Biochemist: A phenylalanine set between two glycines in a loop marks this site on our target, a DUF1905 domain-containing protein from an Acidimicrobiia bacterium.

The target sequence: MTDRDGGAGYSFSGRLFQTETEAAWVFVGLPAEAADEIAEATTPGRGFGSIRVTARIGSTEWQTSLFPSREFGTYLLPIKRAVRERERIDTGESADVWICLIEQ

The starting nanobody: QVQLVESGGGLVQAGGSLRLSCAASGSGFDITGGGWYRQAPGKQREVVATSILAGPPEYADSVKGRFTISRDNDKNTVDLQMNNLKPEDTADYYCRARLWEDTGKEDDYWGQGTQVTVSS

A model of the two together, with the target as the first chain:
Amino acid sequence: MTDRDGGAGYSFSGRLFQTETEAAWVFVGLPAEAADEIAEATTPGRGFGSIRVTARIGSTEWQTSLFPSREFGTYLLPIKRAVRERERIDTGESADVWICLIEQ
Amino acid sequence: QVQLVESGGGLVQAGGSLRLSCAASGSGFDITGGGWYRQAPGKQREVVATSILAGPPEYADSVKGRFTISRDNDKNTVDLQMNNLKPEDTADYYCRARLWEDTGKEDDYWGQGTQVTVSS
């Protein structure tokens, strides 16, 4: 696990992609190790099973949720259009992502 | 303040169809999850259908093949298409939606309900 904050969060590089069913959304998938650690560290939450995180790409930090995906075998992190525009990234490109769990 | 408003309920003959619509009022948010629930008189509220971001829709066994849930982020709606309705589908139907706000806030909201009556 790549870690920039002494174990407070998870850092990884991932490719931005869209799914067939959520064409309006752009995602990055967590590496399997990070996904497993997050699944073990969290209690099933209220609502629809998402896990709240702070995310950072480049200079942009925002709060969002991880969404479980059976199709991809991991959690998916949605990357809002505003973030993509500020950081000048889009589908097909890779980004360095940092995430940290927050109170659920 | 965000509110969920259900519409589309009413009286319908068995075998008929209804489309329930759940509209989230306001702006500055995305819908990342939605569901329809129902409660018949004297029974506990039960899940009918759910749709969460990045996952397939899920349905109660009693409605599979007859009901279809959909989310439309551009219209801020969570809809339930109900076909081949049966008297046992008679209930108050409630929308639940998870909204992700531009401020970073993420909460679940419930609508006030819409009555569906299916006559034999």

Structural biologist: Nothing here comes from an assay; every structure and effect on binding is computed. Numbering runs sequentially along each chain, without an antibody scheme. Each round edits the reference, our best nanobody so far.

Biochemist: What does aspartate 108 to serine do to binding?

Structural biologist: Decline, as predicted. Asp108 in CDR3 only grazes the target's Gly47 and Phe48, yet the variant has no reliable pose. Such light contact doesn't explain the drop.

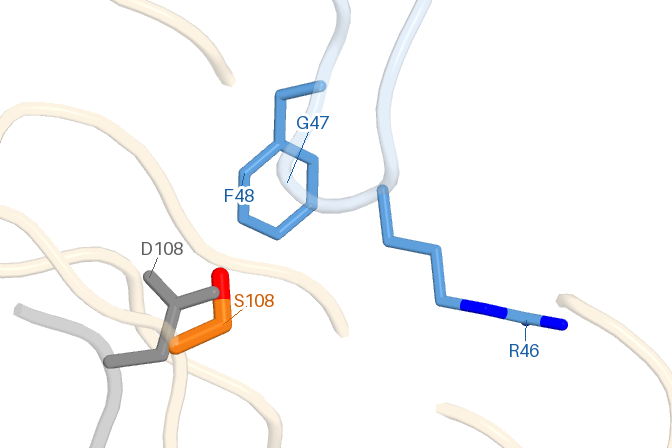
Aspartate 108 to serine near target Gly47 and Phe48, with the old side chain gray, the new one orange and target residues blue. Here and below, any dashes link polar atoms that lie close in one sampled model; only those that persist from model to model count as bonds in the text.

Biochemist: Characterise aspartate 30 to tyrosine with glycine 104 to valine.

Structural biologist: Predicted binding is essentially unchanged. Either residue at CDR1 position 30 rests on the target's Trp25, so an aromatic ring brings no evident benefit. Val104 in CDR3 loses glycine's faint touch on target Arg52 and Gln63, while binder Thr50 picks up target Phe48. The reference stays.

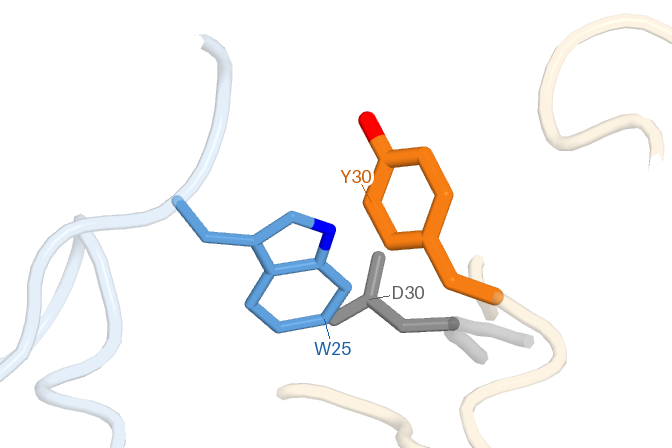
Aspartate 30 to tyrosine beside target Trp25.

Biochemist: Can I order aspartate 30 to arginine with leucine 53 to arginine without losing binding?

Structural biologist: No, predicted binding drops, and the pose becomes uncertain. Asp30 lies against the target's Trp25, and Leu53 in CDR2 nestles among its Glu22, Trp25, Phe27, Phe67 and Pro78. A charge probably suits that largely hydrophobic patch poorly, though either edit could be responsible.

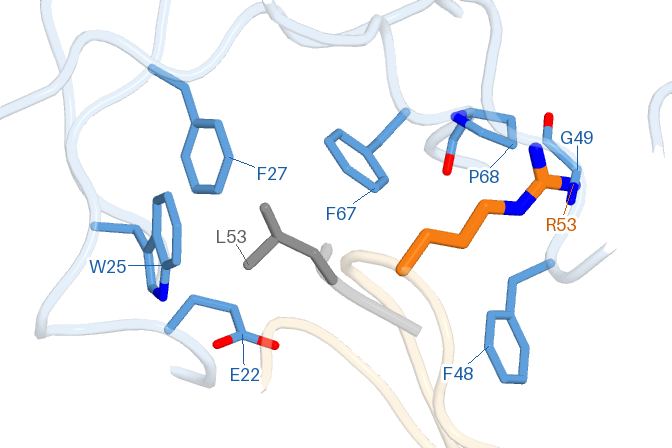
Leucine 53 to arginine among target Glu22, Trp25, Phe27 and Phe67.

Biochemist: What happens with threonine 32 to isoleucine and arginine 98 to methionine?

Structural biologist: Nothing much to predicted binding. Ile32 in CDR1 keeps threonine's contacts with the target's Trp25 and Phe67. Met98 in CDR3 still meets target Phe48, trading a hydrogen bond to Ser50 for contact with Phe67. Binder Thr50 gains Phe48, but binder Ala54 loses its backbone hydrogen bond to target Glu22. The changes may cancel.

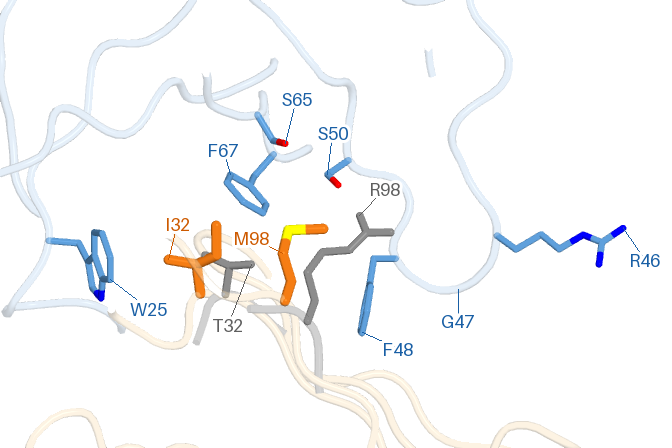
Threonine 32 to isoleucine and arginine 98 to methionine, with target Trp25, Phe48, Ser50 and Phe67.

Biochemist: Tell me if glycine 34 to arginine with aspartate 102 to asparagine compromises binding.

Structural biologist: Yes, in the prediction, and no clear pose emerges. Gly34 in CDR1 skims the target's Phe48, and Asp102 in CDR3 its Lys80. Arginine may crowd the ring, or the lost negative charge may matter.

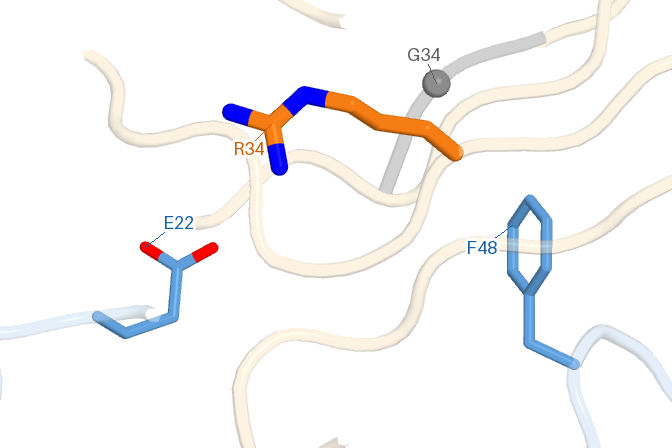
Glycine 34 to arginine near target Glu22 and Phe48.

Biochemist: A verdict on tryptophan 100 to tyrosine?

Structural biologist: Neutral, by prediction. Trp100 in CDR3 lies against the target's Gln63, Thr64 and Lys80, and tyrosine keeps the latter two. The larger ring seems dispensable on this polar stretch. The reference is unchanged.

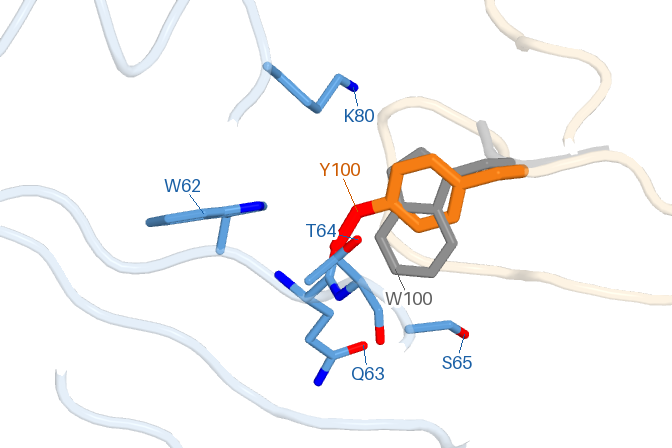
Tryptophan 100 to tyrosine beside target Gln63, Thr64 and Lys80.

Biochemist: How would you characterise arginine 98 to glutamine?

Structural biologist: Improved binding is predicted, and this becomes the reference. Gln98 stays against the target's Phe48 but lacks arginine's hydrogen bond to Ser50 in this model, so contacts don't explain the gain. A smaller, neutral polar side chain may be easier to accommodate. Removing charge may not suffice, since the methionine variant only held level.

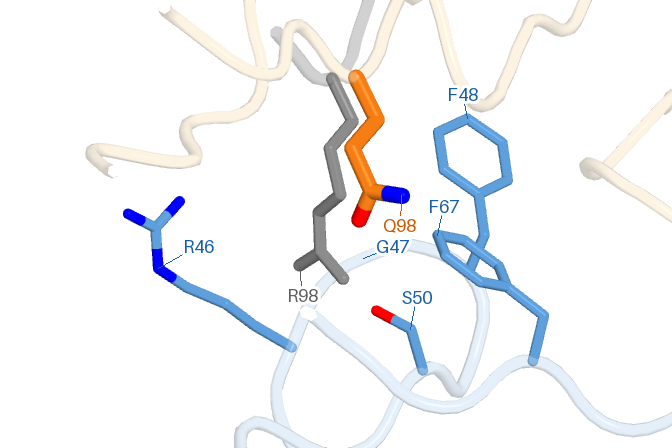
Arginine 98 to glutamine beside target Phe48 and Ser50.

Biochemist: Is threonine 32 to isoleucine with leucine 53 to histidine safe to order?

Structural biologist: No, predicted binding falls sharply, with no dependable pose. Both original residues touch the target's Trp25 and Phe67. Ile32 was tolerated earlier, so I suspect His53, whose polar ring may fit leucine's aromatic surroundings badly.

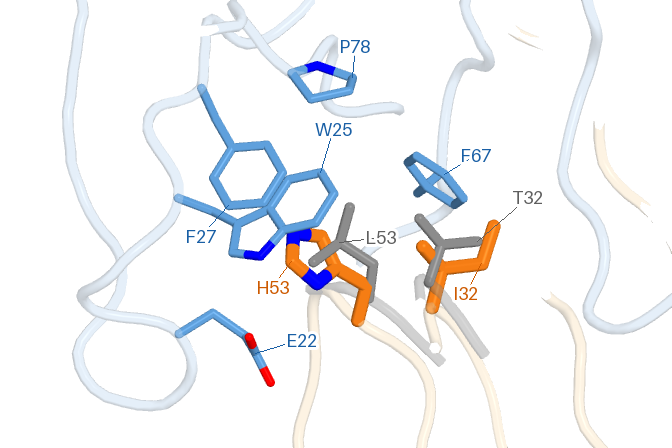
Threonine 32 to isoleucine and leucine 53 to histidine, with target Trp25, Phe27 and Phe67.

Biochemist: What if we go with glycine 33 to threonine and glycine 34 to serine?

Structural biologist: Predicted binding gets much weaker, and the placement is uncertain. Both CDR1 glycines just brush the target's Phe48. They may leave room for its ring, or permit a backbone shape that other residues resist.

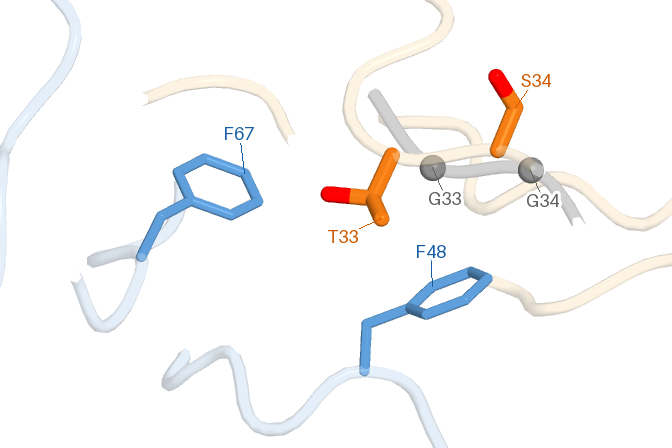
Glycine 33 to threonine and glycine 34 to serine near target Phe48 and Phe67.

Biochemist: Does alanine 54 to glutamate with alanine 97 to threonine compromise binding?

Structural biologist: Yes, severely in the model, leaving no convincing pose. Ala54 in CDR2 hydrogen-bonds through its backbone to the target's Glu22 and touches Phe27 and Leu76. Glutamate there could bring both crowding and repulsion. Ala97 in CDR3 hardly reaches target Phe48, but its edit may contribute.

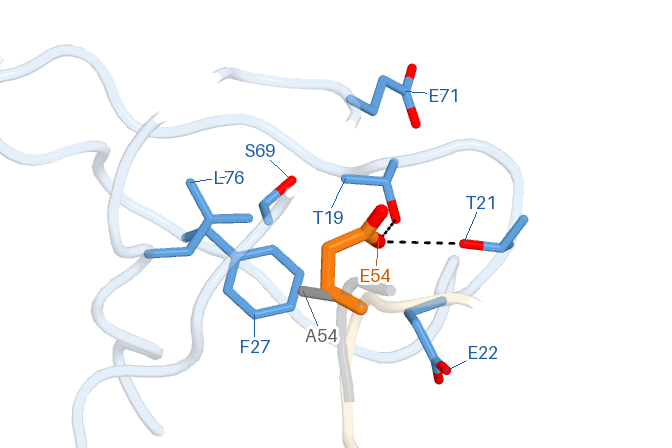
Alanine 54 to glutamate near target Glu22, Phe27 and Leu76.

Biochemist: Threonine 32 to valine with aspartate 108 to phenylalanine?

Structural biologist: Level, as computed. Val32, shaped like threonine, keeps the target's Trp25 and Phe67. Phe108 replaces aspartate's hydrogen bond to the target's Gly47 backbone with packing against Phe48, while binder Ala54 loses its bond to Glu22. We keep the reference.

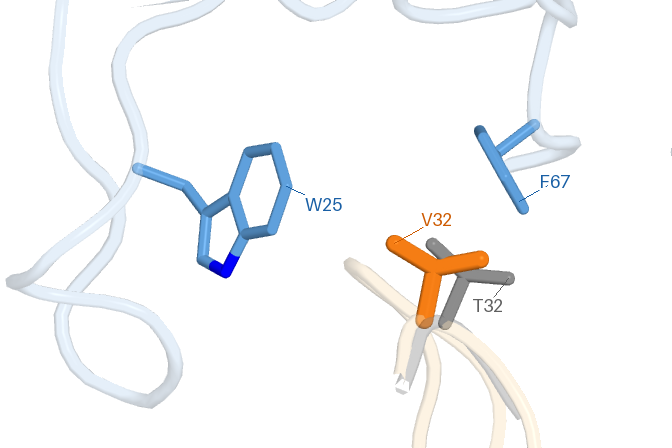
Threonine 32 to valine against target Trp25 and Phe67.

Biochemist: Characterise leucine 53 to histidine with glutamate 58 to aspartate.

Structural biologist: Badly impaired binding is predicted, without a trustworthy pose. Glu58 in CDR2 forms a salt bridge with the target's Arg70, which the shorter aspartate might miss. Still, both His53 variants fare very poorly, pointing again to leucine's fit among the target's aromatic rings.

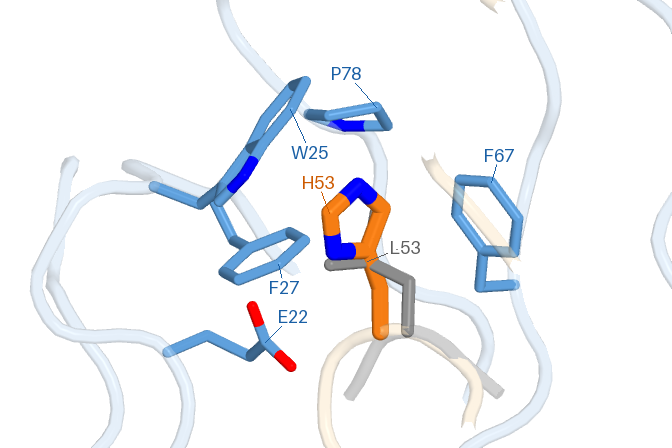
Leucine 53 to histidine among target Trp25, Phe27, Phe67 and Pro78.

Biochemist: Can I order glutamate 101 to tyrosine with glutamate 106 to valine without worry?

Structural biologist: Yes, predicted binding improves, making this the reference. In CDR3, Glu101 grazes the target's Lys80, whereas Tyr101 finds no consistent partner. Val106 gives up glutamate's hydrogen bond to target Ser65, only brushing it and Ser50. Binder Trp100 now bonds to Ser65 and meets Phe67, leaving Lys80, while binder Ile52 loses Phe67. The loop may settle more favorably, but neither edit can be credited alone.

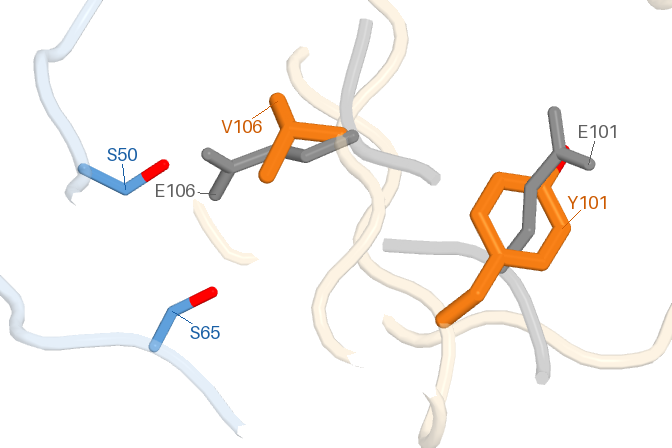
Glutamate 101 to tyrosine and glutamate 106 to valine, with target Ser50 and Ser65.

Biochemist: What happens to binding with aspartate 30 to isoleucine and glycine 33 to arginine?

Structural biologist: It weakens greatly in the prediction, and the pose is unresolved. Position 30, against the target's Trp25, accepted tyrosine earlier. That makes me suspect Arg33, which adds bulk and charge where glycine skims target Phe48.

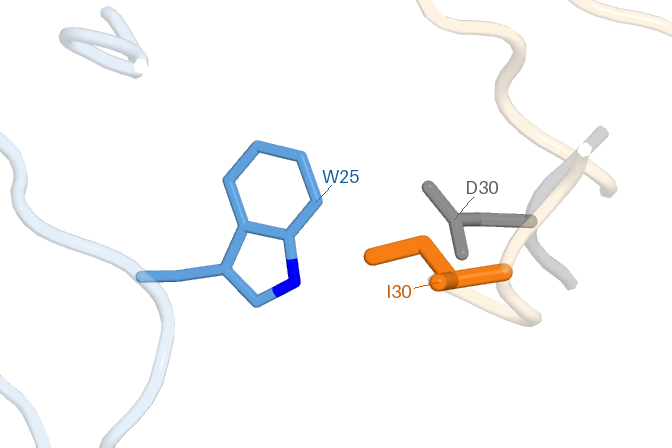
Aspartate 30 to isoleucine beside target Trp25.

Biochemist: Tell me whether glycine 34 to leucine with lysine 105 to serine compromises binding.

Structural biologist: Yes, predicted binding suffers. Leu34 still only grazes the target's Phe48, and Ser105 in CDR3 loses lysine's faint contact with target Arg52. Binder Trp100 gains target Pro78, but its hydrogen bond to Ser65 goes, as does binder Ala54's to Glu22. Leucine may nudge the binder out of place, though the edits aren't separated.

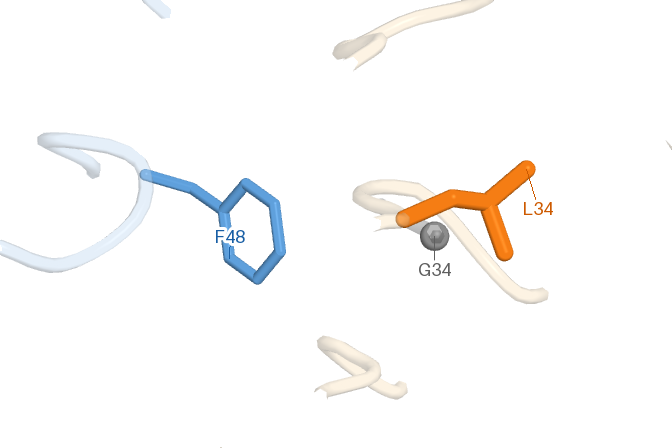
Glycine 34 to leucine near target Phe48.

Biochemist: Give me a word for glycine 55 to arginine with aspartate 102 to serine.

Structural biologist: Decline, and a steep one, in a prediction with no firm pose. Gly55 in CDR2 lightly touches the target's Thr21 and Glu71, and Asp102 its Gln63 and Lys80. These contacts explain little; glycine's flexibility may matter.

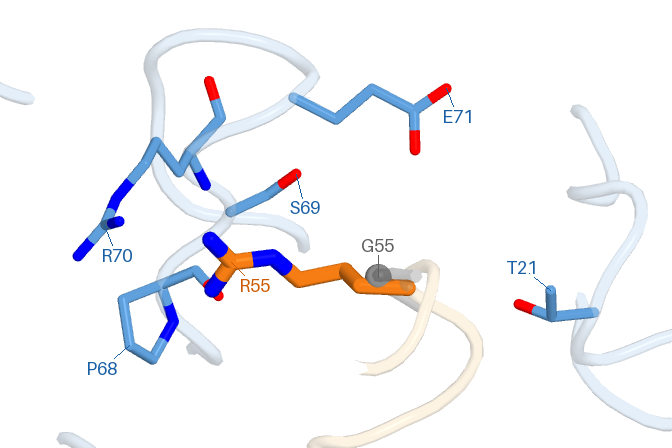
Glycine 55 to arginine near target Thr21, Arg70 and Glu71.

Biochemist: Characterise leucine 53 to alanine with glycine 55 to proline.

Structural biologist: Predicted binding is heavily impaired, and the docking is doubtful. Alanine probably cannot fill leucine's place among the target's Glu22, Trp25, Phe27 and Phe67. Proline also constrains the backbone near target Thr21 and Glu71, so both edits are suspect.

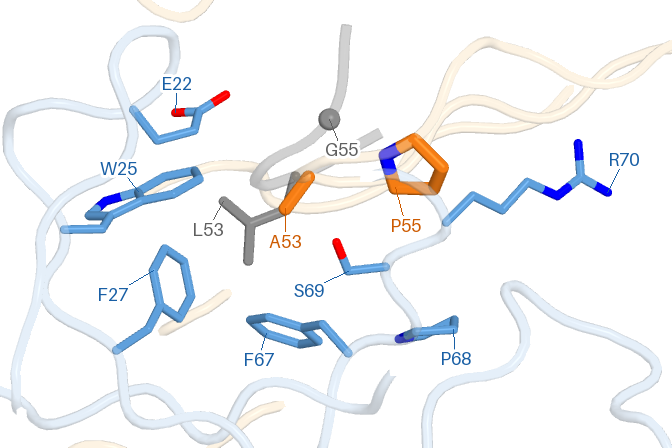
Leucine 53 to alanine and glycine 55 to proline, with target Trp25, Phe27 and Phe67.

Biochemist: Could I order proline 56 to alanine with tryptophan 100 to glutamate and keep binding?

Structural biologist: Yes, binding is predicted to improve, and this becomes the reference. Ala56 in CDR2 drops proline's contact with the target's Glu71. Glu100 keeps a hydrogen bond to target Ser65 but sheds tryptophan's packing on Trp25, Thr64, Ser65 and Phe67. Binder Ile52 regains Phe67. Perhaps CDR2 seats better, or a polar side chain suits Ser65; the pair leaves that open.

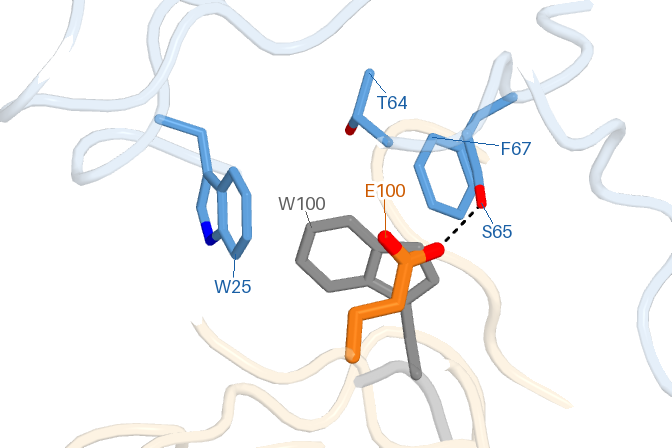
Tryptophan 100 to glutamate near target Trp25, Thr64, Ser65 and Phe67.

Biochemist: And what happens with alanine 54 to isoleucine and glutamine 98 to tryptophan?

Structural biologist: Modelled binding gets far weaker, with no credible pose. In the reference, Ala54 meets the target's Glu22 and Phe27, while Gln98 lies against Phe48 and now hydrogen-bonds to Ser50. Both replacements are bulkier, and either could overfill its space.

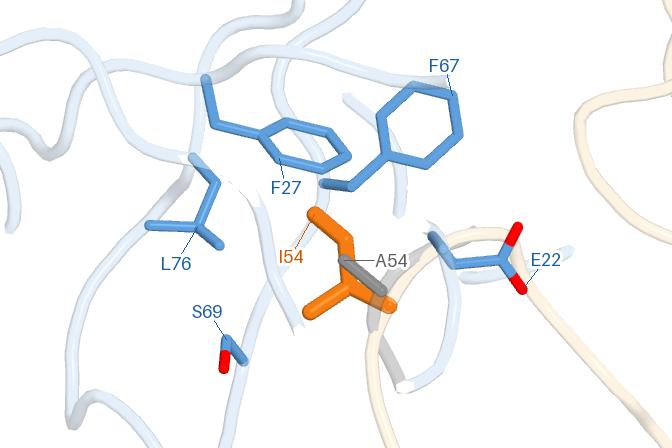
Alanine 54 to isoleucine near target Glu22, Phe27 and Leu76.

Biochemist: Which design comes out best?

Structural biologist: The one carrying proline 56 to alanine, arginine 98 to glutamine, tryptophan 100 to glutamate, glutamate 101 to tyrosine and glutamate 106 to valine. It is predicted to bind far better than the start, with a confidently modelled interface.

Its sequence: QVQLVESGGGLVQAGGSLRLSCAASGSGFDITGGGWYRQAPGKQREVVATSILAGAPEYADSVKGRFTISRDNDKNTVDLQMNNLKPEDTADYYCRAQLEYDTGKVDDYWGQGTQVTVSS

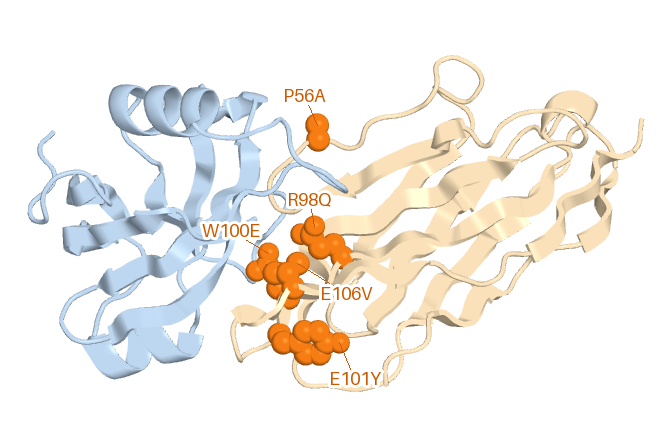
The final complex, with the target pale blue, the binder pale orange and side chains differing from the start as orange spheres.

Biochemist: So what does this target want from a binder?

Structural biologist: The predictions favor covering its aromatic residues. Binder Leu53 sits among the target's Trp25, Phe27 and Phe67, supported by Asp30 and a beta-branched residue at 32. Binder Thr50, Ile52, Arg96 and Gln98 surround target Phe48, with glutamine the preferred choice tried at 98.

Polar contacts complete the interface: binder Arg71 and the Ala54 backbone meet target Glu22, and binder Glu58 pairs with target Arg70. In CDR3, Gln98, Glu100 and the Tyr101 backbone hydrogen-bond to the target's Ser50, Ser65 and Lys80, respectively. Position 100 needs no aromatic ring.

The predictions argue against serine at binder position 108 and, though the evidence comes from paired edits, against replacing Leu53 or Asp102, or enlarging Gly33, Gly34, Ala54 or Gly55.